# Minibinder variants against a DUF3223 protein

A glutamate on one of the target's helices marked this site, its charged side chain lying near a threonine-bearing loop between two strands. The target was a DUF3223 domain-containing protein from Alphaproteobacteria, and the binder was a helical minibinder of 87 residues.

Target sequence: MPMGKARRISLTTRSFAKAGDATAFFTAMLNRYNIGDQVSDQDAEDLLALLERHDEYEEKAAGGILGFEVNKPPADVPQFSKKCFWVLKRNGSRIDFSIGHCLKPKPYD

Starting binder: MSEREELLERMRAMIKMLEEFIRIAREGPLSEEQREAAKELQKRFKGGSVGYITLVYERSGFADDEEVREVYEKMMRRFEEWYRALQ

This is the structural model for those sequences.
């Protein structure tokens, strides 16, 4: 028996009855892209909404978000996945973020 | 879907989420941890999702569209209402 109720995830663009549904949704989104692809404007809206949950949102968003891409994870971090989402910034820099970190429990869940 | 319809759909989705957060804040009481996390989320929304919708609205040429303006103003009233509920 689960220890508690399913944790609802509410984003500005959509909601999920449980965190696992959100994970599946964004994992499926990631898998639709190849290394080096820019994320569509429509998917970028969902990714911005997801990113707002990130503990380090201010760093991820600093300098202005132009969009998102899918690429290899940073080489200096052990990874079990071949690709992840990256924020594309106005100045041409990039910073990665993980679906799992964005979906950690929050007090407003 | 037209650009107009997309903007309305985004604003209405935001209103729905804001109304849920307002309800949660009013049914309280919120713990200090919950209150502080919600205030942080408010700041992020202002610079993120709400800021983006506002930019699209202002640049779209739909600010003279009565329906679009009314929905945008409702969205901003709900955001302010949520802000006040956490004070």
């Amino acid at each position: 028996m689960p220890m508690g109720k399913a944790r609802r995830i509410s984003l500005t663009t959509r909601s999920f009855a449980k965190a696992g549904d959100a994970t599946a949704f964004f994992t499926a989104m990631l898998n639709r892209y190849n290394i080096g692809d820019q994320v569509s404007d429509q998917d970028a809206e969902d990714l911005l909404a997801l990113l707002e949950r990130h503990d380090e949102y201010e760093e991820k968003a600093a300098g202005g978000i132009l969009g998102f891409e899918v690429n290899k994870p940073p080489a200096d971090v052990p990874q079990f996945s071949k690709k992840c989402f990256w924020v594309l910034k106005r100045n041409g820099s990039r910073i990665d973020f993980s679906i799992g970190h964005c979906l950690k429990p929050k007090p407003y869940d | 879907m037209s650009e107009r319809e997309e903007l309305l759909e985004r604003m209405r989705a935001m209103i729905k989420m804001l109304e849920e957060f307002i309800r949660i804040a009013r049914e309280g009481p919120l713990s200090e941890e919950q209150r502080e996390a919600a205030k942080e989320l408010q700041k992020r929304f202002k610079g993120g999702s709400v800021g983006y919708i506002t930019l699209v609205y202002e640049r779209s040429g739909f600010a003279d569209d009565e329906e679009v303006r009314e929905v945008y103003e409702k969205m901003m009233r709900r955001f302010e209402e949520w802000y006040r509920a956490l004070q």

However plausible they seem, the structures and binding effects described here were all computed, and none was measured. Each mutant was made from, and compared with, the best design up to that point, called the parent sequence.

## Along the binder's first and second helices

The first mutant, p.Leu41Glu, replaced a hydrophobic side chain in the binder's second helix with an acidic one. The starting binder could not be placed reliably on the target, so its residues had no assignable contacts. The predicted effect on binding was detrimental. The mutant's placement was uncertain too, leaving no contacts to explain the result.

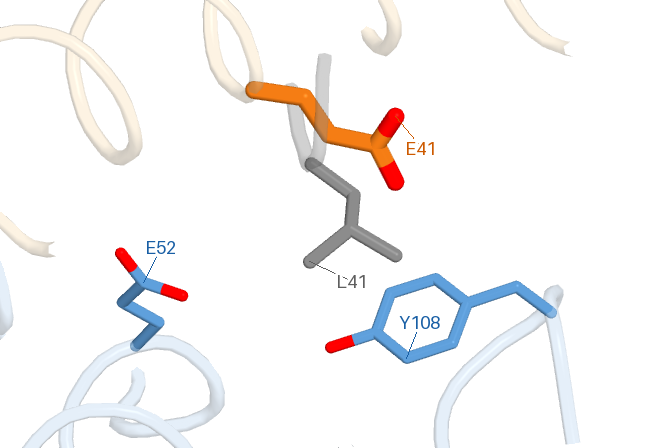
The p.Leu41Glu substitution beside target Glu52 and Tyr108, with the old side chain in gray, the new one in orange and target residues in blue. These views use one predicted model apiece and draw its polar contacts as dashes; only those that persist from model to model count as bonds in the text.

In the first helix, p.Met14Asn and p.Met17Trp together exchanged two flexible methionines for a short amide and a bulky ring. With this pair, predicted affinity fell. No dependable binding arrangement emerged, and the cost could not be assigned to either substitution alone.

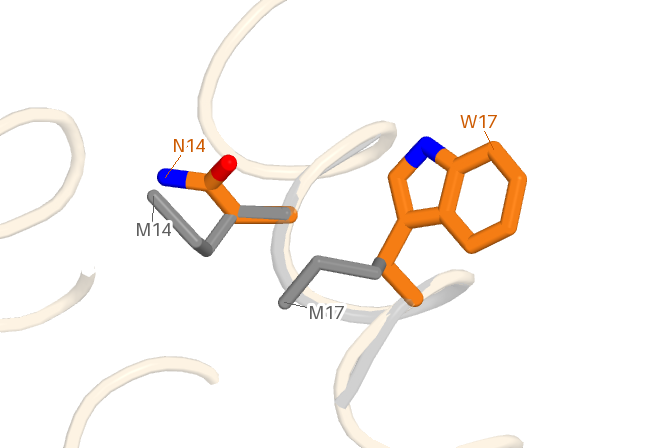
The p.Met14Asn and p.Met17Trp substitutions, with the old binder laid onto the new pose and no target residue near enough to draw.

The substitution p.Arg10Glu reversed a charge earlier in the same helix. Carrying it, the binder was expected to attach less firmly. Its position on the target remained unresolved, so no particular charge pairing could be blamed.

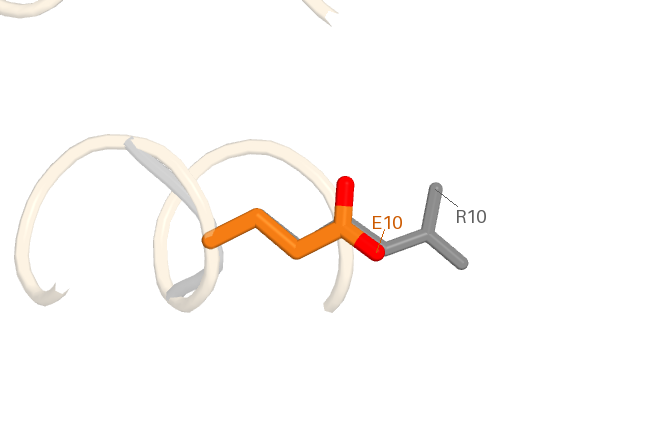
The p.Arg10Glu substitution, with the old binder superimposed on the new pose and no target residue within drawing range.

At the same position, p.Arg10Ile traded the charge for a branched hydrocarbon. Set against the parent sequence, this variant was a weaker binder in the prediction, again without a trustworthy placement. Both replacements removed a positive charge, which may have mattered against a site rich in acidic residues.

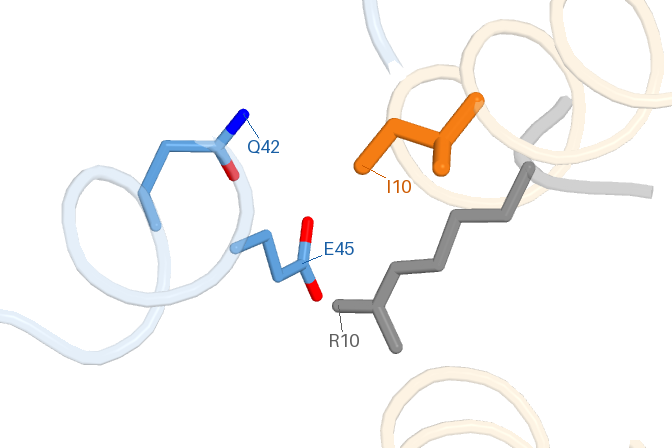
The p.Arg10Ile substitution with target Gln42 and Glu45.

In the second helix, p.Ser49Trp put a large aromatic side chain in place of a small hydroxyl-bearing one. Its computed effect on binding was unfavorable. The complex was still too uncertain to show why, and the starting binder remained the parent sequence.

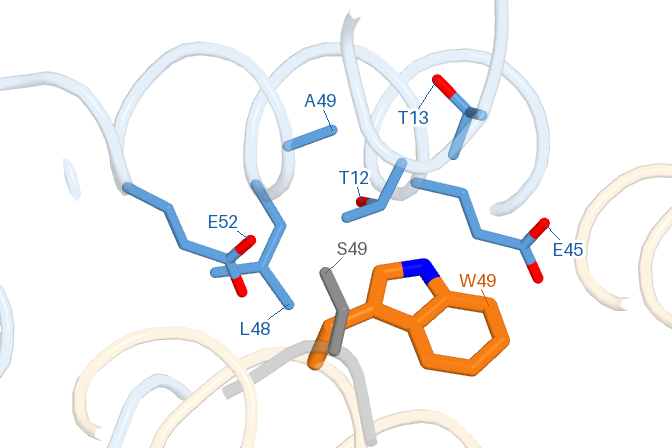
The p.Ser49Trp substitution among target Thr12, Leu48, Ala49 and Glu52.

The next mutant combined p.Glu40Ile and p.Ile53Met, removing a charge at one point on the second helix and adding flexibility at another. With these substitutions, predicted affinity rose sharply, and the binder took up a well-defined position. Yet binder Ile40 had no consistent partner on the target, and Met53 only grazed target Thr12. Those contacts did not explain the gain, and neither substitution was tried alone. Both were carried forward.

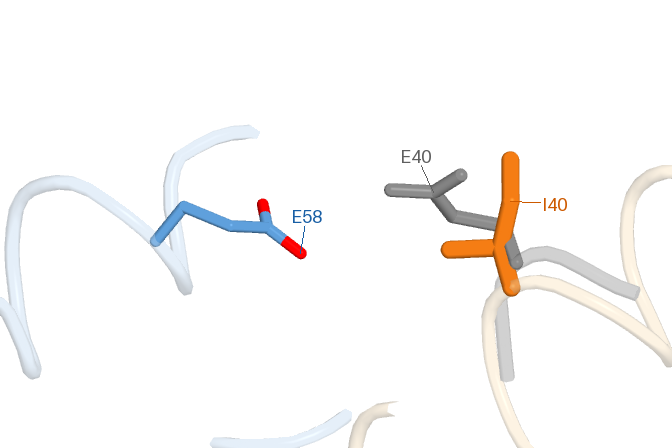
The p.Glu40Ile substitution with target Glu58.

## The second helix opposite target Glu52

The pair p.Glu33Trp and p.Arg44Met altered two charged residues of the second helix. Binder Glu33 had rested on Pro107 in a target loop. Binder Arg44 had hydrogen-bonded to the backbone of target Glu52 and His54, lain against Glu52 and Tyr57, and formed a salt bridge with Glu58. Carrying both substitutions, the binder was predicted to attach far less firmly, and it could no longer be placed reliably. Methionine lacks arginine's charge and side-chain hydrogen-bond donors, which made the loss of Arg44 a plausible cause, although the tryptophan may also have contributed.

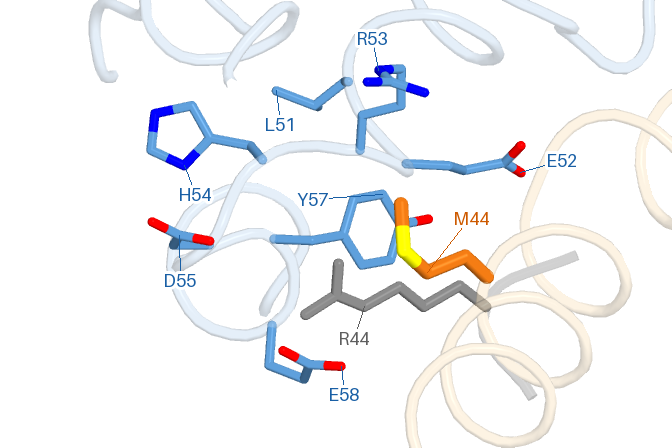
The p.Arg44Met substitution, with the variant laid onto the earlier design's pose, near target Glu52, His54, Tyr57 and Glu58.

Next door, p.Phe45Leu replaced a ring that had pressed against target Thr12 and Glu52. Compared with the parent sequence, this variant was modelled as a weaker binder. Leucine reached the same target residues, so the contacts alone did not account for the decline.

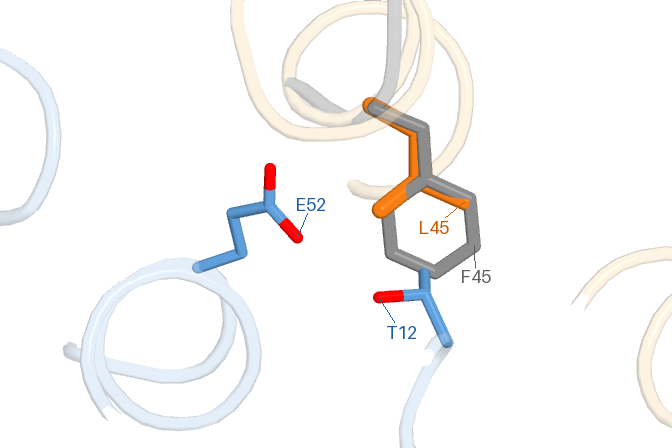
The p.Phe45Leu substitution with target Thr12 and Glu52.

One turn along, p.Ser49Lys introduced a long, positively charged side chain. Binder Ser49 had nestled against target Thr12 and hydrogen-bonded to Thr12 and Glu52, with its backbone also bonding to Glu52. The predicted effect on binding was strongly detrimental, and the binder lost its defined position. Lysine might seem a natural partner for a glutamate, but there was probably too little room for it.

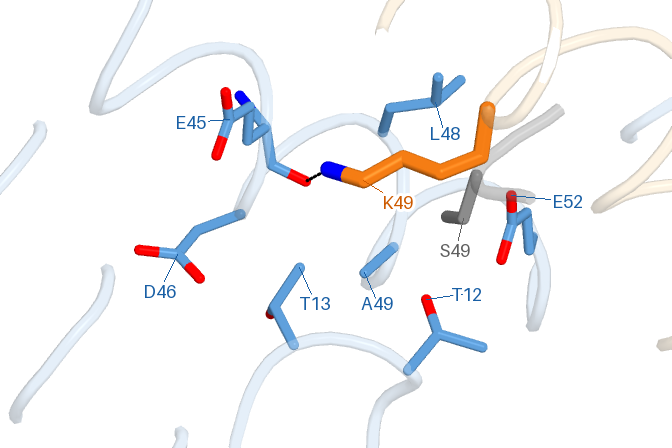
The p.Ser49Lys substitution among target Thr12, Glu45, Leu48, Ala49 and Glu52.

## Around the target's threonine loop, strands and adjoining helix

In the first helix, p.Ala13Val enlarged a residue that had only brushed target Thr12 and Thr13. With valine, computed affinity rose substantially. Binder Val13 settled against target Thr13, binder Leu41 gained contact with target Glu52, and binder Arg10 no longer sat close to the like-charged target Arg14. A snugger fit at the loop and less repulsion could both have helped. This mutant became the parent sequence.

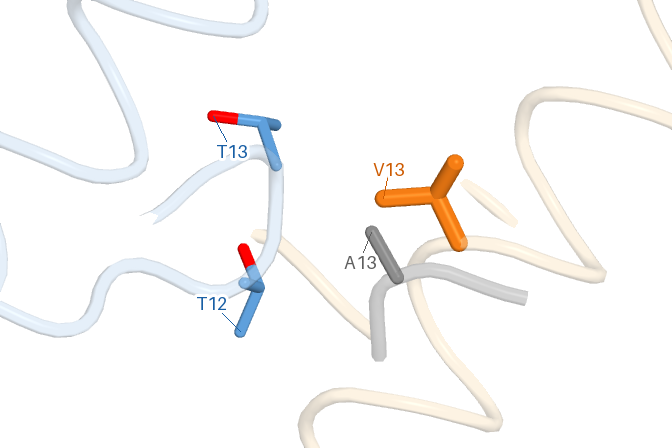
The p.Ala13Val substitution with target Thr12 and Thr13.

The substitution p.Ser49Asn put an amide in place of the second-helix serine, which now touched target Leu48 as well as Thr12 and still bonded to Thr12 and Glu52. Carrying it, the binder was expected to attach much less firmly. Asparagine kept the hydrogen-bond partners and the Leu48 contact, but neither it nor binder Met14 packed against target Thr12. Hydrogen bonding was apparently not enough when a larger side chain disturbed the fit.

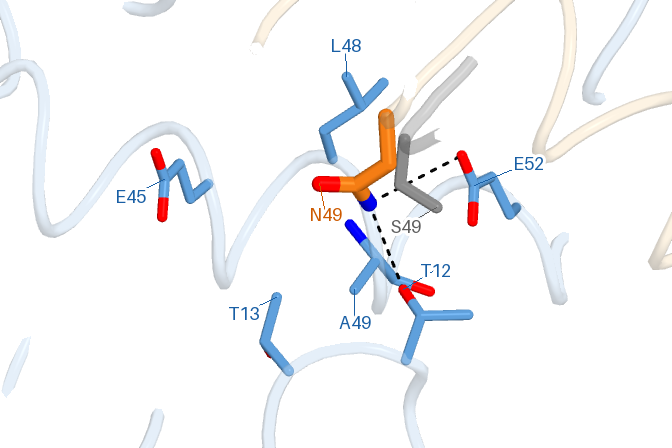
The p.Ser49Asn substitution among target Thr12, Leu48, Ala49 and Glu52.

Further along the second helix, p.Tyr52Phe removed the hydroxyl from a binder ring that had lain against target Glu45. Set against the parent sequence, the variant was predicted to be a roughly equivalent binder. Phenylalanine touched target Glu45 and Leu48, while binder Met17 reached target Ser15 and binder Ser49 reached target Ala49. The hydroxyl seemed dispensable, but the added contacts brought no clear benefit, and tyrosine was kept.

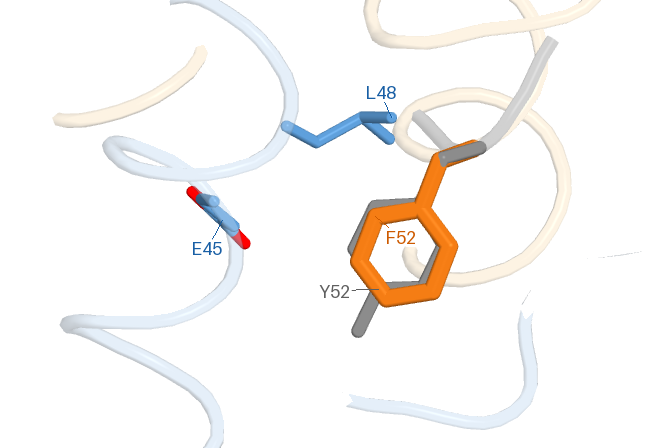
The p.Tyr52Phe substitution with target Glu45 and Leu48.

In the first helix, p.Glu20Thr shortened and neutralized a side chain that had formed a salt bridge with target Arg8, a loop residue. The modelled effect on binding was severely detrimental. No reliable arrangement of the complex remained, suggesting that the charge pair had helped hold the first helix in place.

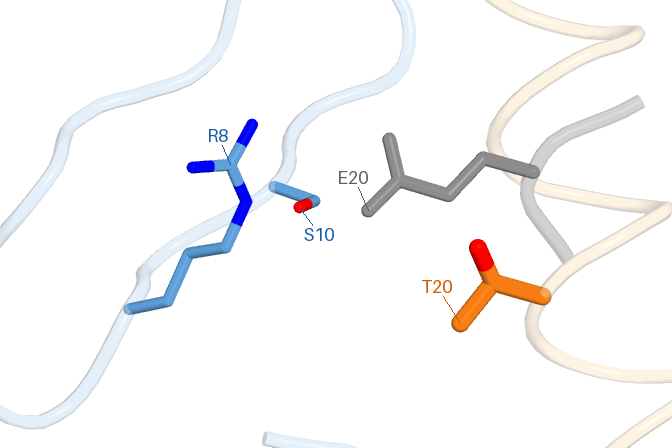
The p.Glu20Thr substitution with target Arg8 and Ser10.

A turn earlier, p.Met17Tyr placed an aromatic ring where methionine had leaned on target Thr12. With this substitution, predicted affinity fell. Tyrosine spread across target Thr12, Thr13, Arg14 and Ser15, so broader contact did not mean a better design. The rigid ring may have suited this surface less well than an adaptable methionine.

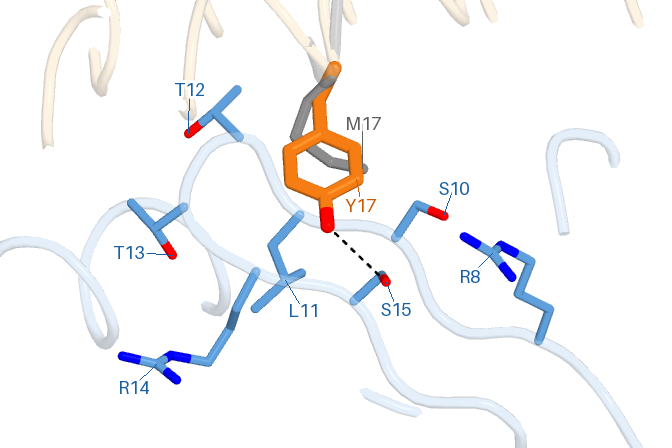
The p.Met17Tyr substitution beside target Thr12, Thr13, Arg14 and Ser15.

The substitution p.Glu20Ile exchanged the acidic partner of target Arg8 for a hydrophobic residue. Carrying it, the binder was predicted to hold on far less firmly, and its placement became uncertain. Polar threonine and nonpolar isoleucine had now fared alike. That pointed to the lost salt bridge, although both are also beta-branched and less suited to a helix than glutamate.

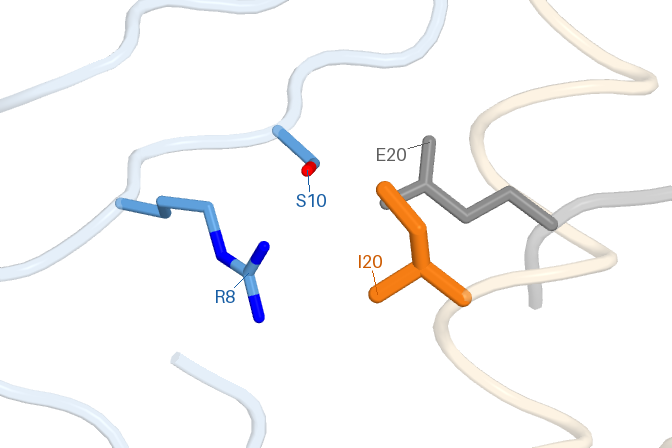
The p.Glu20Ile substitution with target Arg8 and Ser10.

## The center of the interface

The substitution p.Ser49Ala removed the hydroxyl from the binder serine that bonded to target Thr12 and Glu52 and sat against Thr12 and Leu48. Relative to the parent sequence, this variant was a much weaker binder in the prediction. Alanine retained only the backbone hydrogen bond to target Glu52. Elsewhere, binder Tyr52 gained a hydrogen bond to target Asp41 and contact with Ala44, and binder Met53 met target Glu45. These apparently could not make up for the hydroxyl, so small size alone did not seem sufficient.

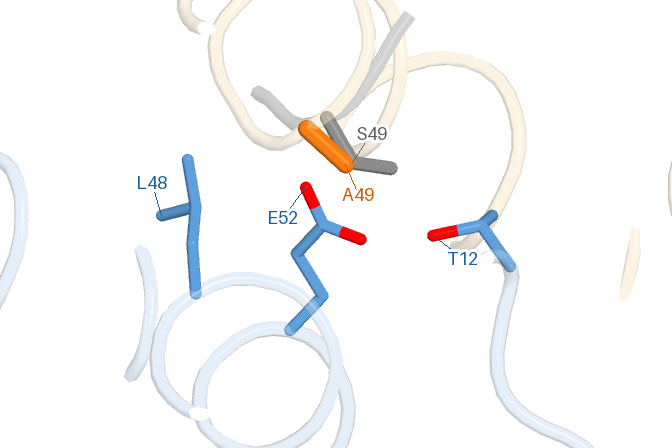
The p.Ser49Ala substitution with target Thr12, Leu48 and Glu52.

Also in the second helix, p.Leu41Phe enlarged a side chain that had fitted against target Glu52 and Tyr108. Its computed effect on binding was strongly unfavorable. Phenylalanine kept both partners, but binder Val13, Met14 and Phe45 lost their packing against target Thr13, Thr12 and Glu52, respectively. The ring probably acted as a wedge, loosening other parts of the interface.

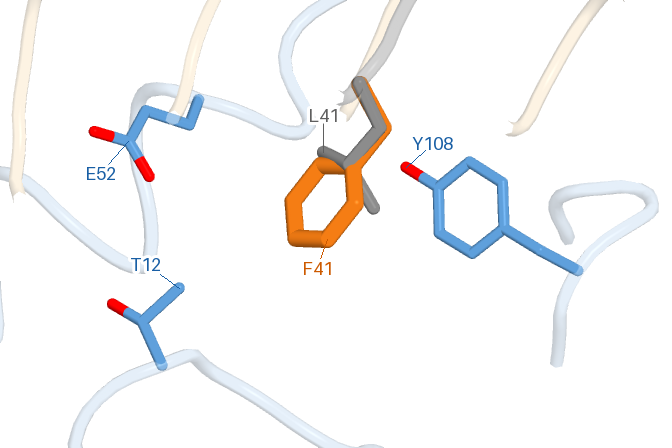
The p.Leu41Phe substitution with target Thr12, Glu52 and Tyr108.

The substitution p.Phe45Ala cut the binder side chain lying against target Thr12 and Glu52 back to a methyl group. With it, predicted affinity rose, and the substitution was kept. Alanine scarcely reached either residue, but binder Met17 gained contact with target Ser15, binder Phe21 with target Thr12, and binder Ser49 with target Ala49. In exchange, binder Arg10, Val13 and Ser49 stopped packing against target Glu45, Thr13 and Thr12, respectively. Removing most of the side chain may have let the surfaces resettle, whereas leucine had perhaps given up the ring's fit without freeing enough space.

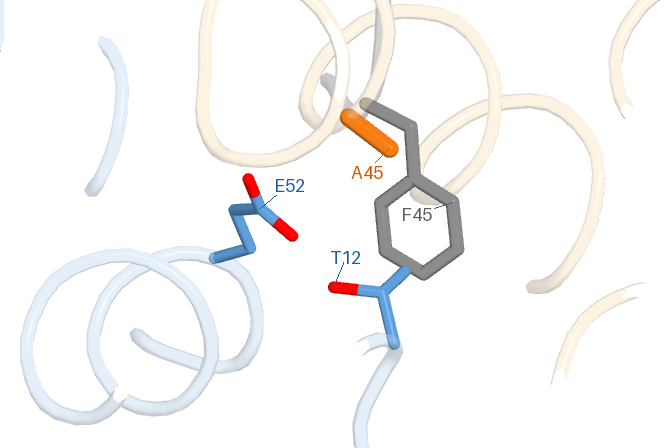
The p.Phe45Ala substitution with target Thr12 and Glu52.

In this parent sequence, p.Ser49Tyr replaced a serine that touched target Ala49 and hydrogen-bonded to Thr12 and Glu52. Carrying tyrosine, the binder was expected to attach far less firmly. The ring lay against target Thr12 and the backbone bond to Glu52 survived, but the side-chain hydrogen bonds disappeared, as did the contact of binder Met14 with Thr12. Binder Arg10 regained packing against target Glu45, and binder Tyr52 bonded to the backbone of target Asp41. A hydroxyl at the far end of a ring presumably could not stand in for one close to the helix.

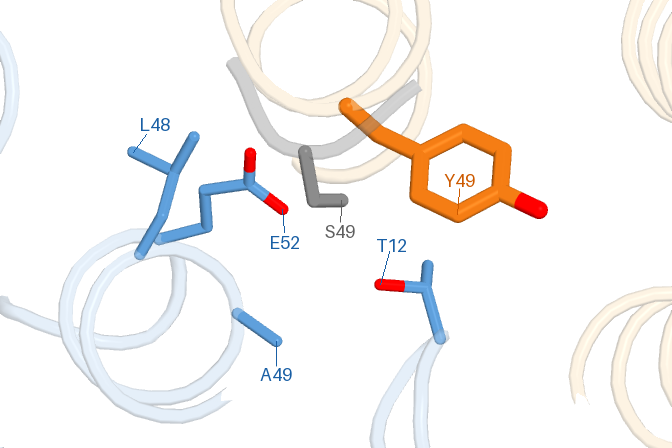
The p.Ser49Tyr substitution with target Thr12, Leu48, Ala49 and Glu52.

## The interface as a whole

The best design overall carried p.Ala13Val, p.Glu40Ile, p.Phe45Ala and p.Ile53Met. It was predicted to bind far better than the starting sequence, with a confidently modelled interface.

Final binder: MSEREELLERMRVMIKMLEEFIRIAREGPLSEEQREAAKILQKRAKGGSVGYMTLVYERSGFADDEEVREVYEKMMRRFEEWYRALQ

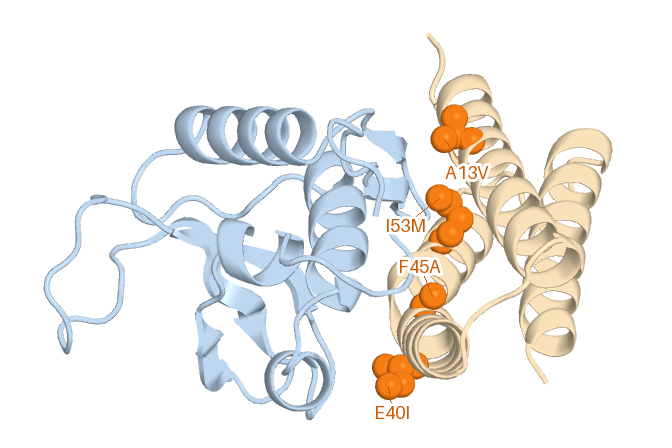
The whole final complex, with the target in pale blue, the binder in pale orange and side chains that differ from the start as orange spheres.

The predictions most consistently favored serine at binder position 49, where a small side chain could hydrogen-bond to target Thr12 and Glu52. Around it, they favored a medium-sized hydrophobic leucine at 41, against target Glu52 and Tyr108, and a small alanine at 45. Binder Arg44 tied the second helix to the target's backbone and Glu58, although its contribution was never isolated. At binder position 52, tyrosine and phenylalanine served about equally beside target Glu45. Binder Glu33, Gln34 and Ala37 covered target Pro107.

On the first helix, the favored design laid hydrophobic Met14, Met17 and Phe21 around target Thr12 and paired Arg10 with target Glu45. Valine was preferred to alanine at binder position 13, and glutamate to uncharged residues at 20, although neither the valine's packing nor the glutamate's salt bridge appeared among the final contacts. Binder Ile40 and Met53 were favored as a pair, with Met53 ending up against target Glu45.

The predictions argued against enlarging binder Ser49 or removing its hydroxyl, against aromatic bulk at 17 or 41, against an acid at 41, and against giving up the charges at 10 and 20. Overall, they favored side chains sized to let both helices sit closely around target Thr12 and Glu52.